Target, the Pseudomonas alginate biosynthesis protein AlgF: MDKNNNGSFTANLYVNGLPVVLNQQRLKLKLRDPRITRRVQLEAETGLADKRASRLITLADHEDDKPLLFTFTAQGDSYAITVSLRGIYDQARLVIEPGTHDLLVSTTERSEFFSISKMGVLRATLIDFETGPAYIDLATESNQIPLYKTVINGMSVFKNVDPNLTGHTAFNNKPVIFVMKIIDKLPLSA

Starting design, a 92-residue minibinder: NKFKSDANMFQGFYKNYKKEMEDNDEIDVEEFKKALANFKKLVDKVEKDEEGEDEELNKEADKAYDKLSKIRLKFIDELFGDDDEEAKKRRQ

Backbone model:
């Protein structure tokens, strides 16, 4: 019997103390640095000009950078995850890009769902998060593989590919552990 | 050469976000296009000065780059958001 009392919520995500953000946020902050070199400026502007690169989910450069707000909308014991920020990517959906398996946002694709696991609880829901930050992994429903992190050109990228199974010898062979900080619990009825 | 990558980047930004720029009443697309056209003209002149004799031409290209970059920073705030009072315009 499907229980419809699994709540939706908003949260921030962190890895090793760094906020999980949209790459366009990270690049925009670089452009606001008054000491930016011309080379770094060109790299940031090139990334922003590339709609794919700007949509990637990544880690902030600094621990005190503003975190991205994620909305976890419950669908049973899985979640559609969207982002809240100003601008053209507001309410965009977390998805996996076919081919690359990169985690990014899309304004049009709505097909990916995620499940949450924490210590001792697979497919965790809001009632499993009582207080404080939680250590979790996120798995995509499409293939049941948790997210892994790699570094490409100095930038963190998340993928739903187990590097041990693909022969890809990425830097980190274990699923990402996110620290999730719940911000708001959303009403179940509207 | 060194300005050519810059020109390609600005042209790519315009190409990729043209619709979003045109859909935003706060973005002066013609100002950007004029600044880009001027910068590209100067880049072409710098490329033709193979011996690098005209230092004033390089300074002019630098100024055109700076103007274009400032215009783009305004567009970045309009396209990707700012920490201002934009929340008041949304229905919540």
């Amino acid at each position: 019997m499907d229980k419809n009392n699994n709540g939706s919520f908003t949260a921030n995500l962190y890895v090793n103390g760094l906020p999980v953000v949209l790459n366009q946020q990270r690049l925009k902050l670089k452009l606001r640095d008054p000491r930016i070199t011309r080379r770094v400026q060109l790299e940031a502007e090139t990334g922003l000009a590339d709609k794919r690169a700007s949509r990637l989910i990544t880690l902030a450069d600094h621990e005190d950078d503003k975190p991205l707000l994620f909305t976890f909308t419950a669908q049973g014991d899985s979640y559609a995850i969207t982002v809240s920020l100003r601008g053209i990517y507001d309410q965009a959906r977390l998805v996996i890009e076919p081919g690359t398996h990169d985690l990014l946002v899309s304004t049009t694709e709505r097909s990916e769902f995620f499940s949450i696991s924490k210590m001792g609880v697979l497919r965790a829901t809001l009632i499993d998060f009582e207080t404080g930050p939680a250590y979790i992994d996120l798995a995509t429903e499409s293939n049941q593989i948790p997210l892994y992190k790699t570094v490409i050109n100095g930038m963190s990228v998340f993928k739903n590919v187990d590097p041990n199974l693909t022969g890809h010898t990425a830097f980190n062979n274990k699923p990402v552990i996110f620290v999730m900080k719940i911000i708001d619990k959303l009403p179940l009825s509207a | 050469n060194k300005f050519k990558s810059d020109a390609n980047m600005f042209q790519g930004f315009y190409k990729n976000y043209k619709k979003e720029m045109e859909d935003n009443d706060e973005i002066d697309v013609e100002e950007f296009k004029k600044a880009l056209a001027n910068f590209k003209k100067l880049v072409d002149k710098v490329e033709k000065d193979e011996e690098g004799e005209d230092e004033e031409l390089n300074k002019e290209a630098d100024k055109a780059y700076d103007k274009l970059s400032k215009i783009r920073l305004k567009f970045i705030d309009e396209l990707f958001g700012d920490d201002d009072e934009e929340a008041k315009k949304r229905r919540q």

The site on AlgF was mostly helical, with nonpolar residues (L31, L42, L48, A49) set among charged ones (K28, R32, R38, E45, K51) and a neighboring loop carrying I88 and Y89. Binder helix 1 ran along the target from R38 to S54, while helix 3 reached from target R38 and E45 to K28 and the loop. All structures and effects described here came from computational models, and none was checked by experiment.

## Round 1: N58D

The N58D swap left predicted binding essentially unchanged, and the starting design remained the current lead. Neither asparagine nor aspartate at this helix 3 position made lasting contact with AlgF, so the added charge had no evident partner.

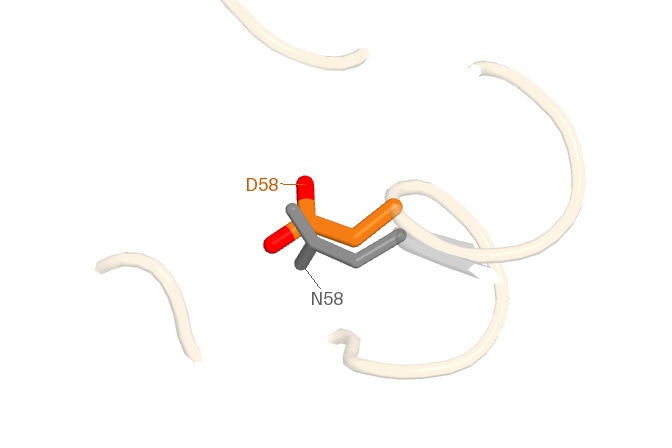
N58D is shown with the old side chain gray and the new one orange; target residues, blue in close-ups, are too distant to appear here. Each close-up shows one of several predicted models, with close polar atoms joined by dashes; some don't hold up in repeat predictions, and the text doesn't count them.

## Round 2: Y17D + L73D

Y17D + L73D was predicted to impair binding severely and was dropped. On helix 1, Y17 had rested against target A49, K51 and I88 and hydrogen-bonded to S54 and the L48 backbone. On helix 3, L73 had covered target L31 and R32. The variant could not be placed reliably on AlgF. Short, charged aspartates were probably poor substitutes on these nonpolar surfaces, although the two effects could not be separated.

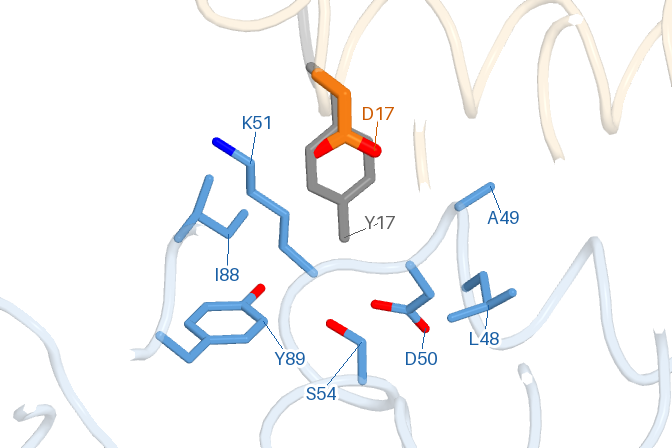
Y17D is overlaid on the earlier pose, near target L48, A49, K51, S54 and I88.

## Round 3: Y65S + L73I

Y65S + L73I scored below the current lead and was not kept. Both swaps lay in helix 3, where Y65 had leaned on target R38 and hydrogen-bonded to Q41, and L73 had met target L31 and R32. No dependable binding geometry emerged for the variant. Serine may have been too small to cover R38, or isoleucine, which branches closer to the backbone, may have fitted less well than leucine.

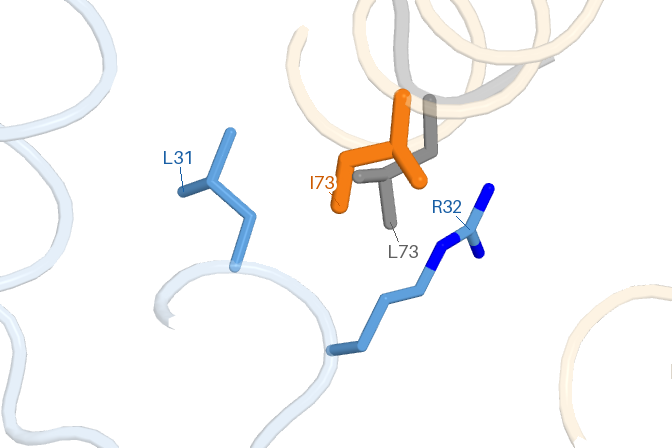
L73I is superimposed on the earlier pose beside target L31 and R32.

## Round 4: A87E

Predicted affinity held steady with A87E, which was not carried forward. This helix 4 position had no persistent target contact before or after the swap. Binder D83 lost its salt bridge to target K66 at no apparent cost.

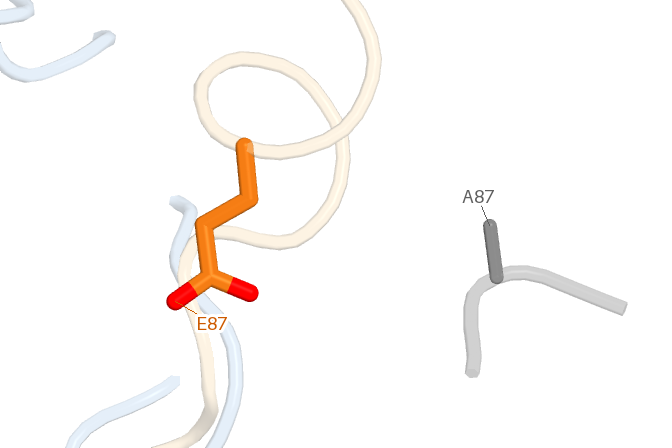
A87E is shown with the old binder laid onto the new pose and no target residue in range.

## Round 5: R72M

R72M was predicted to improve binding, and the variant became the current lead. The helix 3 arginine had packed against target E45 and formed a salt bridge with it. Methionine gave up the bridge, kept the packing and also reached target A49. Binder M9 shifted from target L42 toward A49, and binder Y65 moved its hydrogen bond from target Q41 to E45. A flexible nonpolar chain apparently suited this surface better than a charge pair, which is costly to strip of water.

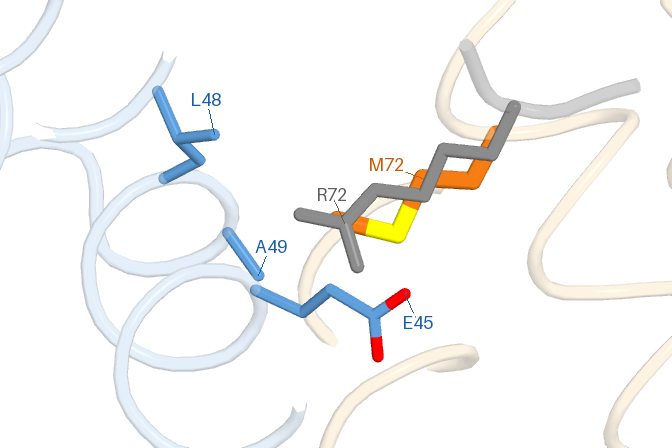
R72M is shown against target E45, L48 and A49.

## Round 6: G12V + R91I

With G12V + R91I, predicted affinity decreased sharply, and both swaps were discarded. G12 in helix 1 had only grazed target A49. R91 in helix 4 had lain against target R32 and D33, hydrogen-bonding to the R32 backbone despite the like charges. The variant's position on AlgF was uncertain. Valine may have crowded a tight approach, or isoleucine may have removed useful polar contact; neither swap was tested alone.

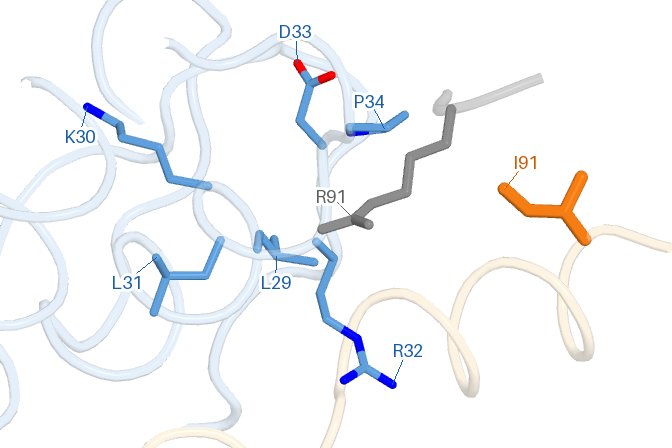
R91I is overlaid on the earlier pose along target L29 to P34.

## Round 7: K2M + D6A

K2M + D6A scored far above the current lead and replaced it. At the start of helix 1, K2 had lacked a stable partner, whereas methionine packed against target R38. D6 no longer bridged to target R38 by this stage and, like the alanine that followed, only brushed target L42. Binder M9 also regained its contact with L42. Exchanging a positive charge near an arginine for nonpolar packing plausibly helped, as might alanine's preference for helices, but the gain belonged to the pair.

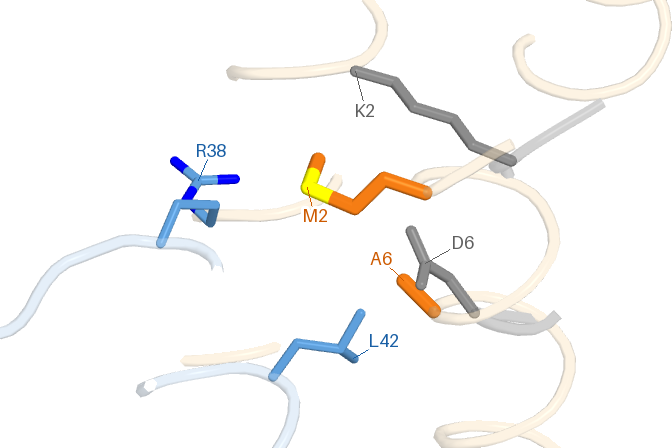
K2M + D6A is shown with target R38 and L42.

## Round 8: G12A + I76A

Predicted affinity increased with G12A + I76A, and both swaps joined the current lead. A12 skimmed target A49 much as glycine had, and A76 in helix 3 preserved the isoleucine's contact with target K28. Binder D77 gained a salt bridge to K28, while binder D82 lost a backbone hydrogen bond to target R86. These small changes explained little. Alanine may have steadied both helices, and the smaller residue at position 76 may have let the target lysine approach D77.

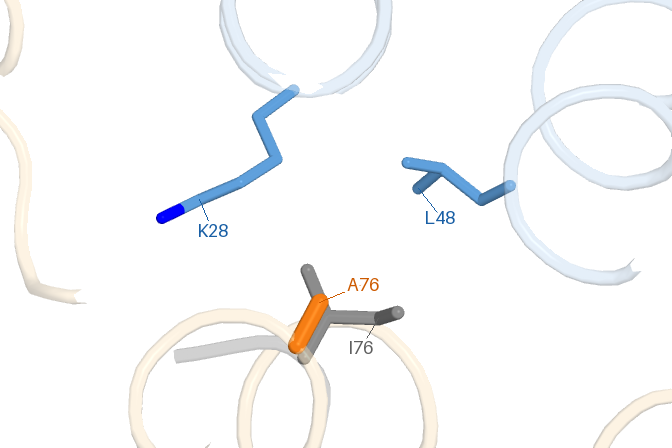
I76A is shown next to target K28 and L48.

## Round 9: F13R + A87Q

F13R + A87Q was predicted to impair binding and was set aside. In helix 1, arginine retained the phenylalanine's contact with target A49, reached L48 and formed a salt bridge with E45. Position 87 stayed marginal, skirting target K66 instead of L29. However, binder M9 lost target L42, and binder Y17 and E20 both lost target I88. The new charge pair may not have repaid the disturbed packing and the cost of partly burying an arginine.

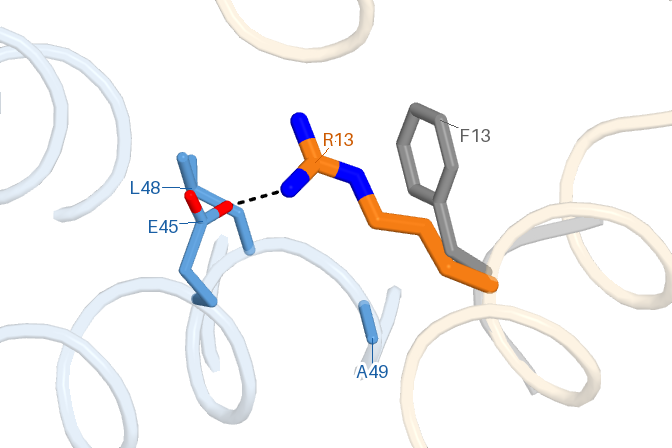
F13R is shown among target E45, L48 and A49.

## Round 10: D77N + R90L

D77N + R90L scored level with the current lead, which was retained. D77 in helix 3 had formed salt bridges with target K28 and R32, which asparagine scarcely reached. R90 in helix 4 had paired with target D64 and D65, while leucine found no regular partner. These bridges seemed to add little net benefit, perhaps because water competed for the charges.

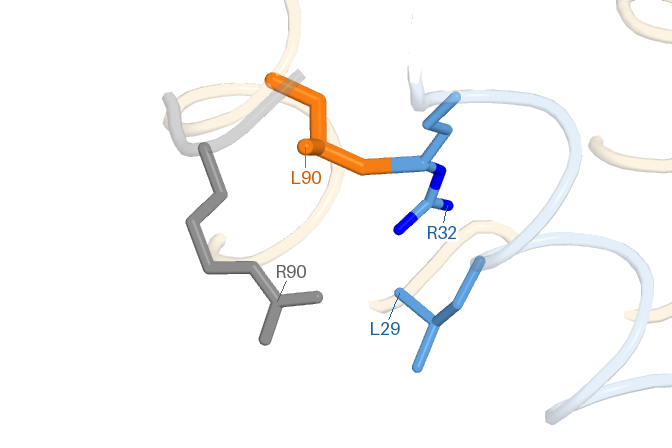
R90L is shown near target L29 and R32, with the old binder laid onto the new pose.

## Round 11: M9E + F13Y

M9E + F13Y made no clear difference to predicted binding and was not adopted. In helix 1, M9 had spanned target L42, E45, T46 and A49, of which glutamate kept only T46. Tyrosine preserved the aromatic contact with target A49, and binder F10 came to rest on target E45, possibly offsetting the lost methionine packing.

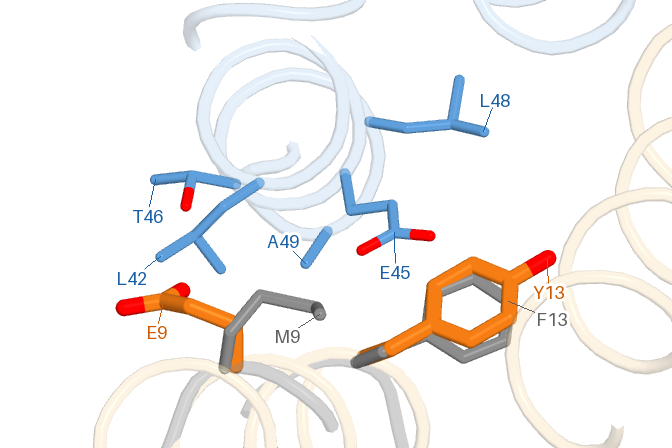
M9E + F13Y is shown with target L42, E45, T46, L48 and A49.

## Round 12: Y65I + F80M

Y65I + F80M was predicted neither to improve nor to impair binding, so the current lead stood. In helix 3, I65 still met target R38 but lost the tyrosine's contacts with E45. M80 held target Q24, I88 and Y89 while releasing K28 and L48. Binder D77 and G81 gained backbone hydrogen bonds to target R86. Sizable nonpolar side chains thus appeared able to stand in for the rings, possibly helped by these new bonds.

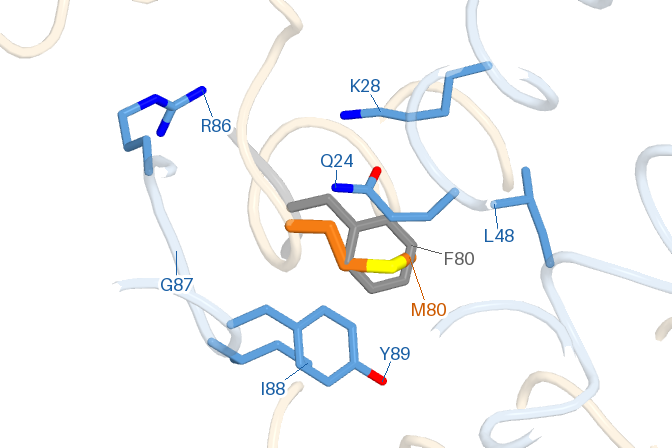
F80M is shown amid target Q24, K28, L48 and R86 to Y89.

## Round 13: M2L + Y65W

Predicted affinity stayed about the same with M2L + Y65W, and neither swap was kept. M2 had lain against target R38 and R39, whereas leucine made only glancing contact with R38 and L42. W65 packed against target R38 and L42 and, like tyrosine, hydrogen-bonded to E45. The larger ring may have made up for the looser fit at position 2.

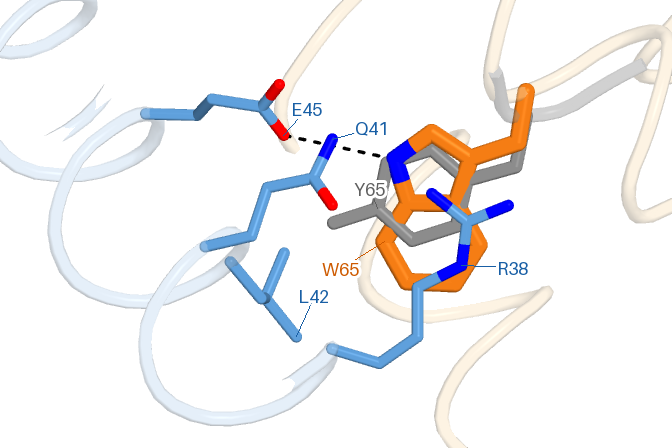
Y65W is shown beside target R38, Q41, L42 and E45.

## Round 14: D83Y

D83Y scored on a par with the current lead and did not displace it. In the loop after helix 3, aspartate had formed salt bridges with target K28 and R32. Tyrosine instead settled against target L29 and R32, and neighboring binder D82 lost its own bridge to R32. Packing apparently replaced charge pairing in a roughly even trade.

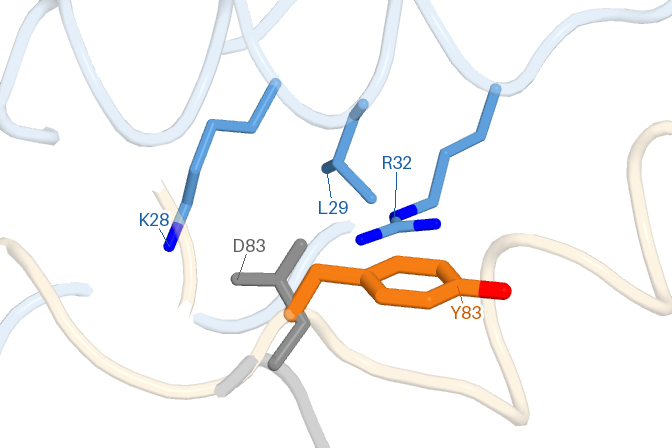
D83Y is shown with target K28, L29 and R32.

## Round 15: M9A + R91Y

M9A + R91Y had little effect on predicted binding, leaving the current lead in place. Of the methionine's target contacts, alanine retained only T46, although binder S5 and F10 picked up target L42 and E45. R91 had by now been resting only on target D33, whereas tyrosine covered L29, R32, D33 and P34 and hydrogen-bonded to the L29 backbone. A gain at helix 4 may have balanced a loss at helix 1, or both swaps may have been neutral.

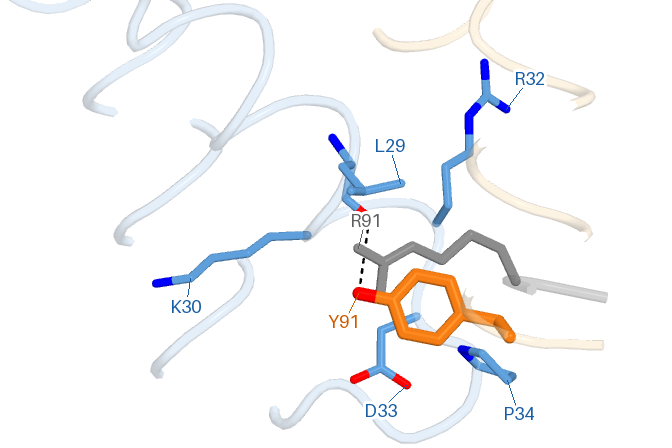
R91Y is shown against target L29, K30, R32, D33 and P34.

## The resulting design

The best design overall was the one from round 8: NMFKSAANMFQAFYKNYKKEMEDNDEIDVEEFKKALANFKKLVDKVEKDEEGEDEELNKEADKAYDKLSKIMLKFADELFGDDDEEAKKRRQ

It carried K2M + D6A + G12A + R72M + I76A, scored far above the starting design and had a confidently predicted interface.

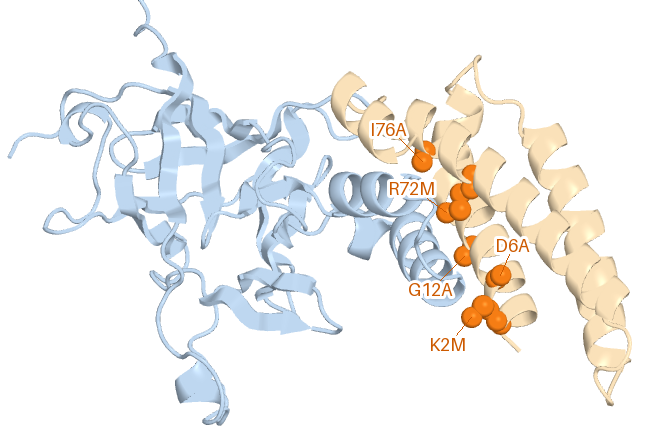
The whole complex is shown with the target pale blue, the binder pale orange and side chains that differ from the start as orange spheres.

The modelled interface rested on binder helices 1 and 3. Y17 lay against target A49, K51 and I88, L73 against target L31 and R32, and F80 against the target's I88 and Y89 loop. The predictions favored keeping Y17 and L73, although both were changed only in paired swaps. They also favored methionine over arginine at binder position 72, facing target E45 and A49, the only gain traced to a single swap. Methionine at 2 with alanine at 6, and alanines at 12 and 76, were favored as pairs.

In the combinations tried, binder position 13 accepted phenylalanine or tyrosine, 65 accepted tyrosine, isoleucine or tryptophan, and 80 accepted phenylalanine or methionine. Position 9 was permissive, and the salt bridges from 77, 83 and 90 were replaceable. The predictions argued against aspartates at 17 and 73 and, with the blame in each pair unresolved, against Y65S + L73I, G12V + R91I and F13R + A87Q. Despite the many charges on this face of AlgF, they favored well-fitted nonpolar side chains over additional salt bridges.